# Mutating a nanobody against a YkgJ family protein

The target is a YkgJ family cysteine cluster protein from Desulfomonile tiedjei.

Target sequence: MLTGEQLIPRLAELYDTIDSTYKAAIDQAGFSCAGCDGVKCCTVDLVLHTSIEMLYLRRGFNTLEPHIRTQIAQRSDRIVRYKRQNPLGEEYRSAVCAANFDGLCSLYRHRPMICRLAGIPHIIFRPDGRAVESGGCTRYEQDIRPGCPGLQLDRTPFYRELARMEMEMIEARGSRTPARTIAEVLAGNSEHFLF

Starting nanobody, numbered sequentially: QVQLQESGGGLVQAGGSLRLSCAASGSSFIILVSGWYRQAPGKEREFVAAIFLGGSTSYADSVKGRFTISRDNAKNTVYLQMNSLKPEDTAVYYCAVLLDTADGQVYWGQGTQVTVSS

Predicted structure:
């Protein structure tokens, strides 16, 4: 049975595949984030991430300078508090990711899958057969979609590989770890969560 | 593109119970957050309870231990079981959802009245 740490190389290989697939798609579309303020794709902390993704993100966090870690933890605690107090309120829905400093991700190399796909349209086919589609960011929709209306990245294979790793972690640990948002992973009281 | 239908409101004596339902219908959708809010006369609408796509829940302090939110994914229906009701729980109760869409807007039901007599 594999521990989460033994699965990190397999996650890194998946992330390389995701990044290569994303790069091929944006090259074909002529899409680039150059000159973007880098904030809109980092709002609304609602996406739930797998245990292996959360483990890897937390390891990246633990390499940051202490004062940066403190700021991220404090910002994450505020986001979690907004979620508890009013999860459909504007304070939570407009919150910027705790790792985003002036449009730059301080955990860029450790981003979960969804963050690596940000900006372009993608689709996932759920096990029950339903298709879930997401559009591109505002810049993509304004500048690219009129000239490239069919581009859509199918993330189903990536999700399936993450799900396989999640099952292996459950078997090795003997229990299921709840899926968490980025703020929930990086909040000050979550540091014992990911073993 | 989503319609929300609340039901189950009514008049109940203090200490009693009610179960509210909110059925979602419309085009294909995934619900990220379902919630119950309430508004008493002359007061602002306030959060009561929510259930997230992953199954975790959140409650206002005033209802913890008395109210339980749950969901039936097959029916796209969320429930609020309200026990040990108090006169201060009297309000119009609103169902609200956030869909997995780019518009980022919250969709609201029309509300159902709950009245708790002493």

All structures and binding changes here were computed, and none was measured.

## Step 1: Phe52Leu

Once Phe52Leu was introduced, the predicted interaction persisted essentially unaltered. In CDR2, phenylalanine had packed against target Lys83 and Pro87. Leucine kept both and added target Leu46, suggesting that an aliphatic side chain could replace the ring. The starting design remained the template.

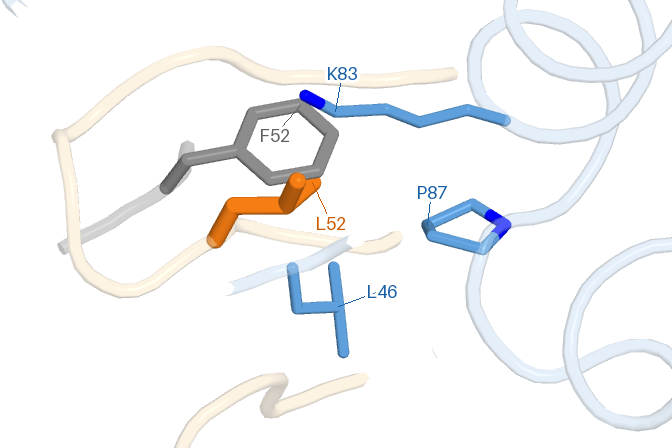
Phe52Leu beside target Leu46, Lys83 and Pro87, with the old side chain gray, the new one orange and target residues blue. Only one of the repeated predictions is pictured each time, with dashes for its possible hydrogen bonds; the text goes by what most predictions agree on, which may be fewer bonds.

## Step 2: Ile30Thr + Phe52Tyr + Val106Met

When Ile30Thr + Phe52Tyr + Val106Met was introduced, predicted binding was greatly weakened. The original residues had packed on target Val132 (Ile30), Lys83 and Pro87 (Phe52), and Leu88 and Arg93 (Val106). The variant could not be placed reliably, and no single mutation could be blamed. All were dropped.

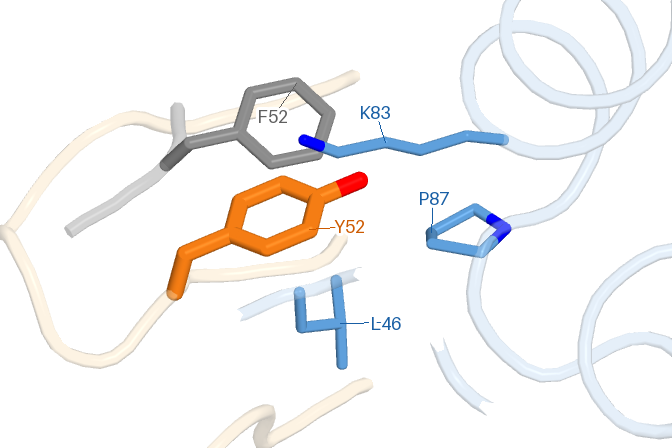
Phe52Tyr with target Leu46, Lys83 and Pro87.

## Step 3: Phe29Ser

Against the template, Phe29Ser was predicted to leave binding about the same. The CDR1 phenylalanine had only grazed target Arg130, and serine made no lasting contact, so the ring apparently contributed little. The template stood.

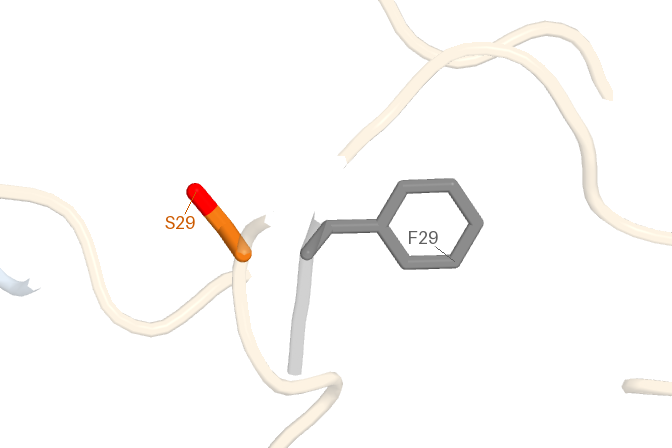
Phe29Ser, with the old binder laid onto the new pose and no target residue near enough to draw.

## Step 4: Phe52Met

Once Phe52Met was made, the modelled interaction was preserved. Methionine, also hydrophobic, covered target Lys83 and Pro87 as phenylalanine had. Binder Val33 and Ala50 gained contact with Pro87 while Phe47 lost it, and hydrogen bonds were both gained and lost. These changes may have cancelled out, and Phe52 stayed.

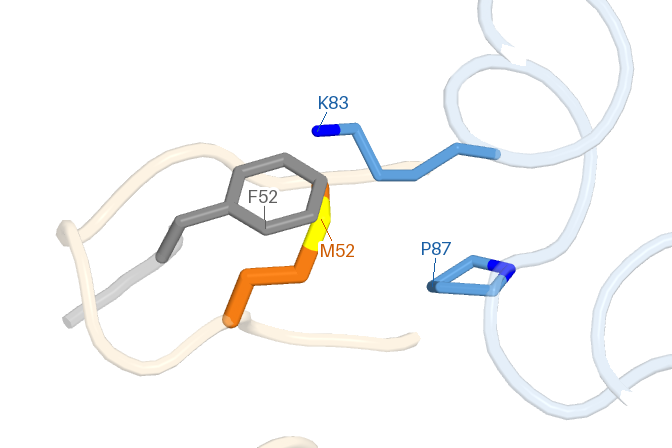
Phe52Met with target Lys83 and Pro87.

## Step 5: Ala96Arg

The Ala96Arg variant showed sharply reduced predicted binding and was discarded. Alanine, at the base of CDR3, had just brushed target Leu88, and the variant had no dependable pose. A long, charged side chain probably fitted poorly beside that leucine.

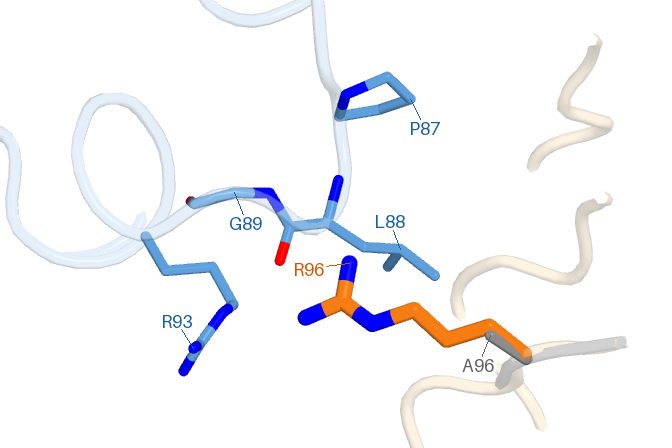
Ala96Arg laid onto the earlier pose, with target Pro87, Leu88, Gly89 and Arg93.

## Step 6: Ala96Trp + Asp100Tyr

Once Ala96Trp + Asp100Tyr was introduced, the predicted interaction weakened severely. These CDR3 positions had lightly touched target Leu88 and Val132, respectively, and the variant's placement was uncertain. Crowding at position 96 would fit the arginine result, although the tyrosine could also have contributed. Neither was kept.

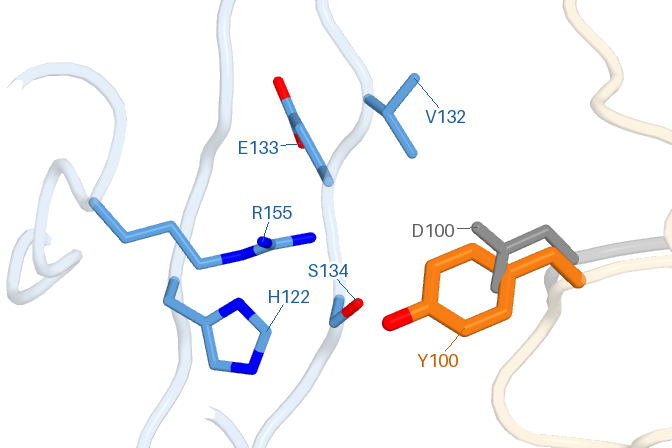
Asp100Tyr laid onto the earlier pose, with target His122, Val132, Glu133, Ser134 and Arg155.

## Step 7: Val33Met + Ala96Met

When Val33Met + Ala96Met was introduced, computed binding fell steeply, and the pair was rejected. Val33 in CDR1 had rested on target Leu46 and Leu88, with Ala96 also near Leu88. No trustworthy pose emerged. Every enlargement of position 96 had now accompanied a large loss, suggesting limited room, though only arginine was tested alone.

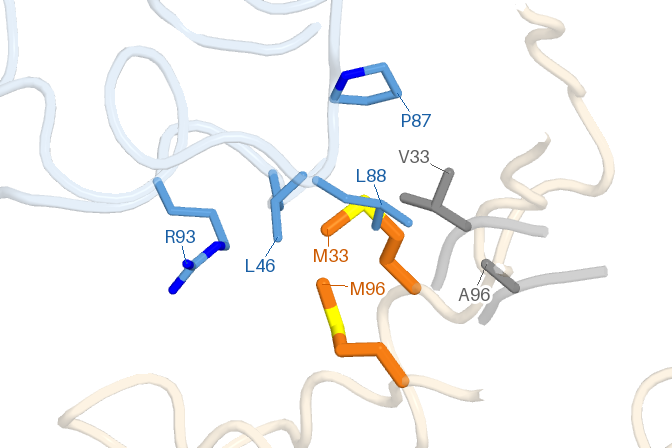
Val33Met + Ala96Met with target Leu46, Pro87, Leu88 and Arg93.

## Step 8: Gly54His + Asp100Ser

Against the template, Gly54His + Asp100Ser was predicted to make little difference. Histidine in CDR2 packed on target Leu48, which glycine had scarcely reached, while serine gave up aspartate's faint contact with target Val132. Binder Ala50 gained target Pro87, but binder Leu98 lost target Leu46. The template was retained.

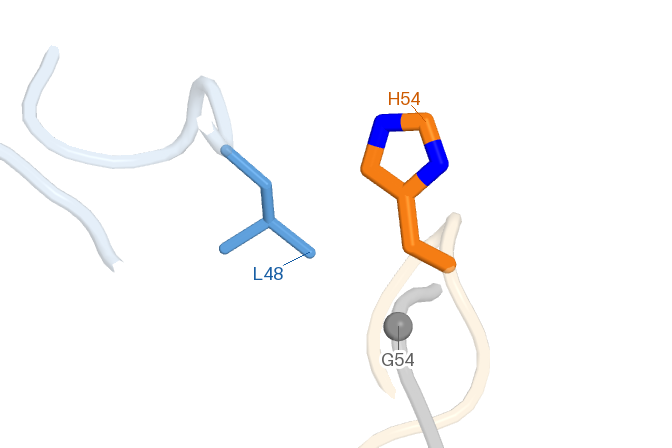
Gly54His with target Leu48.

## Step 9: Phe52His

Once Phe52His was made, the predicted interaction was undermined. Phenylalanine's packing on target Lys83 and Pro87 gave way to an uncertain pose. Since leucine and methionine had been tolerated, histidine's polarity was a likely cause: proline's ring and lysine's hydrocarbon stem suit a nonpolar partner. Phe52 stayed.

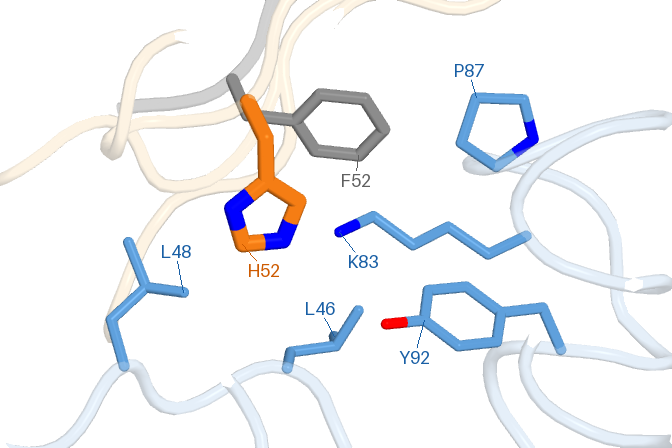
Phe52His with target Leu46, Leu48, Lys83, Pro87 and Tyr92.

## Step 10: Val97Ile

The Val97Ile variant showed essentially unchanged predicted binding. Both CDR3 side chains only skimmed target Leu88, so the extra carbon found no new packing, and neighboring binder Leu98 lost target Leu46. The mutation was not adopted.

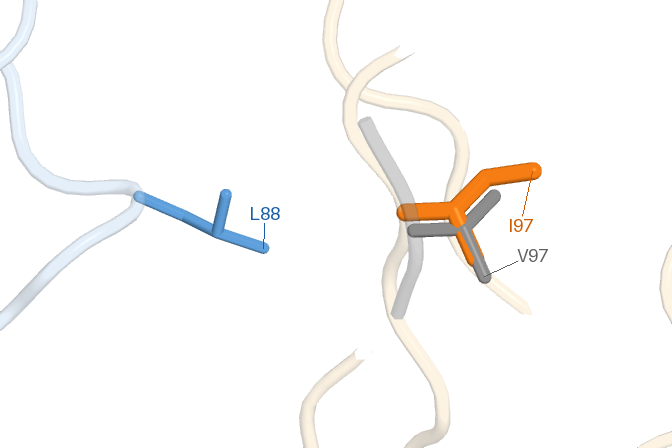
Val97Ile with target Leu88.

## Step 11: Phe29Tyr + Val106Arg

Once Phe29Tyr + Val106Arg was introduced, the modelled interaction remained about as strong. The pose shifted, and tyrosine traded a marginal contact with target Arg130 for packing along target Glu133, Ser134 and Gly135. Arginine kept valine's contacts with target Leu88 and Arg93 and hydrogen-bonded to the Leu88 backbone. However, its positive charge lay close to Arg93, and repulsion may have offset the gains. The template stood.

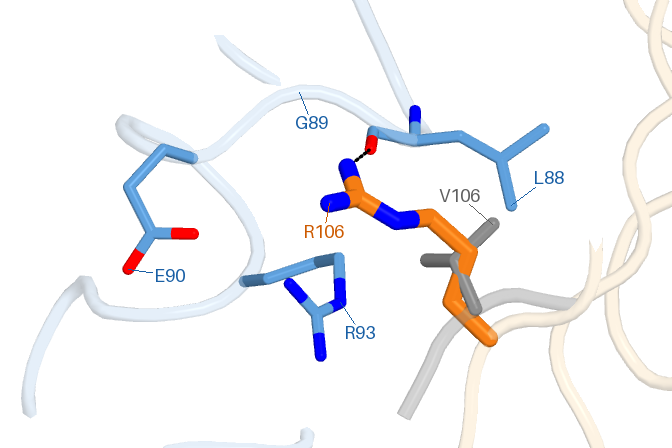
Val106Arg with target Leu88, Gly89, Glu90 and Arg93, the old binder laid onto the new pose.

## Step 12: Phe52Gly + Leu98Ile

When Phe52Gly + Leu98Ile was introduced, predicted binding was weakened. Glycine lost phenylalanine's hold on target Lys83 and Pro87. In CDR3, isoleucine kept target Leu46 and added Leu88 and Arg93, but binder Gly104 lost its backbone hydrogen bond to Arg93 and binder Val106 left Leu88. Either the missing ring or the disturbed CDR3 contacts could have been responsible. Both mutations were dropped.

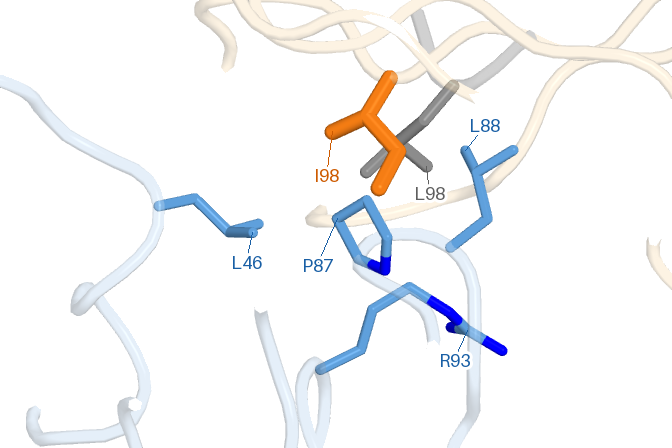
Leu98Ile with target Leu46, Pro87, Leu88 and Arg93.

## Step 13: Ile30Ser

Against the template, Ile30Ser was predicted to make a better binder. Isoleucine had packed on target Val132, whereas serine formed a backbone-to-backbone hydrogen bond with target Glu133. Binder Ser28 also bonded to Glu133, and binder Phe29 packed on target Ser134. The smaller side chain may have let CDR1 approach this strand and pair with its edge. This variant became the template.

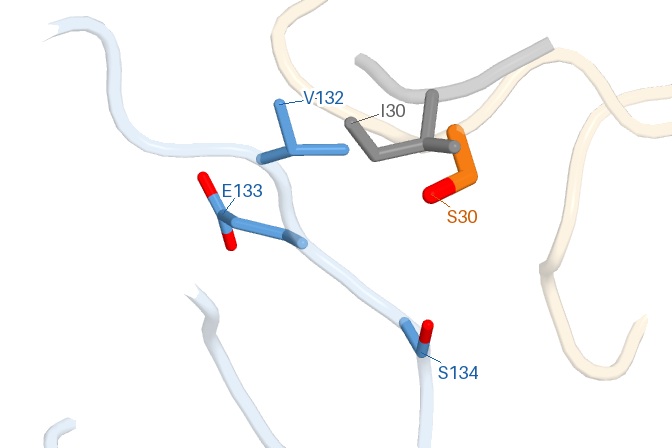
Ile30Ser with target Val132, Glu133 and Ser134, the old binder laid onto the new pose.

## Step 14: Val33Ile + Ser56Arg + Ser58Val

Once Val33Ile + Ser56Arg + Ser58Val was made, the predicted interaction was strengthened. Ile33 kept target Leu88 and exchanged Leu46 for Pro87. In the template, both CDR2 serines had only grazed the target, around Lys83. Val58 now packed on target Arg84 and Pro87, while Arg56 packed on target Leu48, hydrogen-bonded to the Ala179 backbone and formed a salt bridge with Glu184.

Together, these contacts apparently outweighed Arg56's proximity to positively charged target Lys83 and Arg180, and the loss of binder Ser28's bonds to target Glu133. No mutation could be credited alone, and all three entered the template.

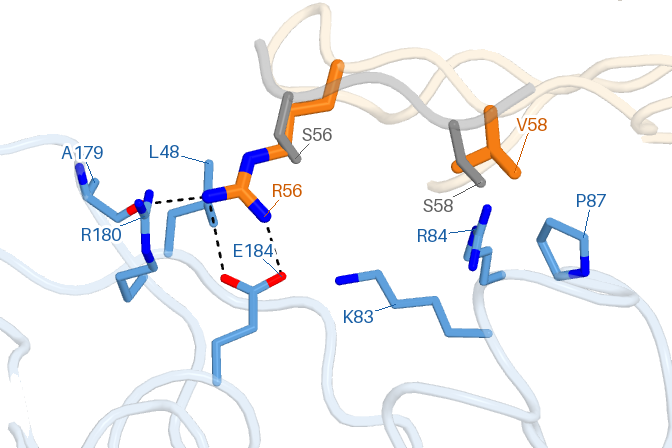
Ser56Arg + Ser58Val with target Leu48, Lys83, Arg84, Pro87, Ala179, Arg180 and Glu184.

## Step 15: Gly54Ser + Gln105Lys

The Gly54Ser + Gln105Lys variant showed improved predicted binding and was kept. Serine packed on target Leu48, where glycine had made no stable contact. Neither glutamine nor lysine at CDR3 position 105 engaged the target steadily. Histidine had also reached Leu48 in step 8 without a net gain, so the contacts did not fully explain this result.

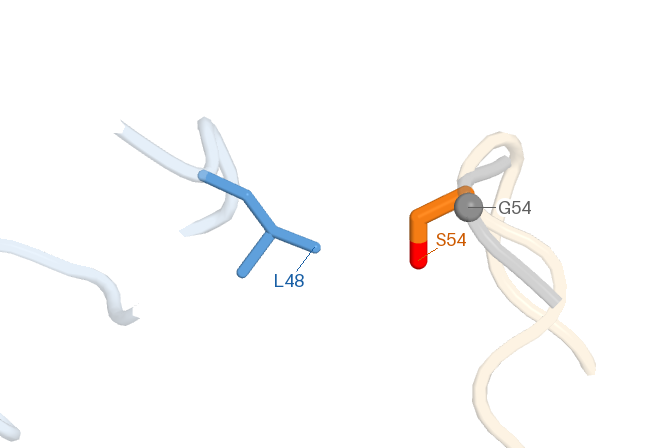
Gly54Ser with target Leu48.

## The final design

The best design carried Ile30Ser + Val33Ile + Gly54Ser + Ser56Arg + Ser58Val + Gln105Lys. It was predicted to bind far better than the start, with moderate confidence in its interface.

Final sequence: QVQLQESGGGLVQAGGSLRLSCAASGSSFSILISGWYRQAPGKEREFVAAIFLSGRTVYADSVKGRFTISRDNAKNTVYLQMNSLKPEDTAVYYCAVLLDTADGKVYWGQGTQVTVSS

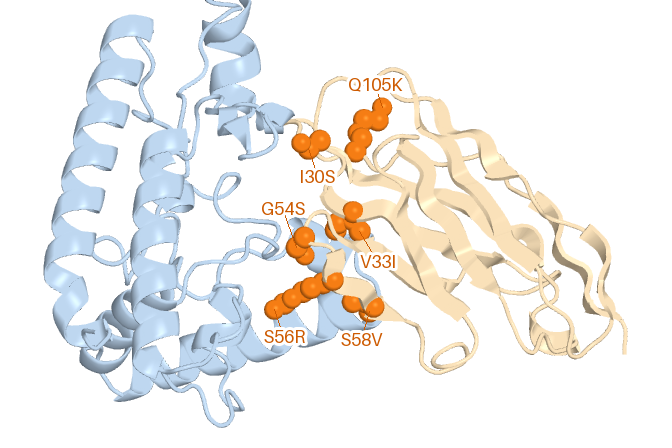
The final complex, with the target pale blue, the binder pale orange and the mutated side chains as orange spheres.

## What this target wants from a binder

The predictions favored hydrophobic cover for the target's Pro87 and Leu88, supplied by binder Ile33, Phe47, Ala50, Phe52, Val58 and Val106. Framework Tyr37 added packing and hydrogen bonds at target Asn86 and Leu88. Binder Leu98 and Val106 packed on target Arg93, which also bonded to the binder's Gly104 backbone.

Position 52 suited a sizeable nonpolar side chain, whether phenylalanine, leucine or methionine. Serine was favored over isoleucine at position 30, although its strand contact was not evident in the final model. Within combined mutations, the predictions also favored Arg56 reaching target Glu184 and Ser54 beside target Leu48.

They argued against histidine at position 52 and, less certainly, glycine there, and against arginine or probably any bulky residue at position 96. Extra contacts alone did not guarantee stronger predicted binding.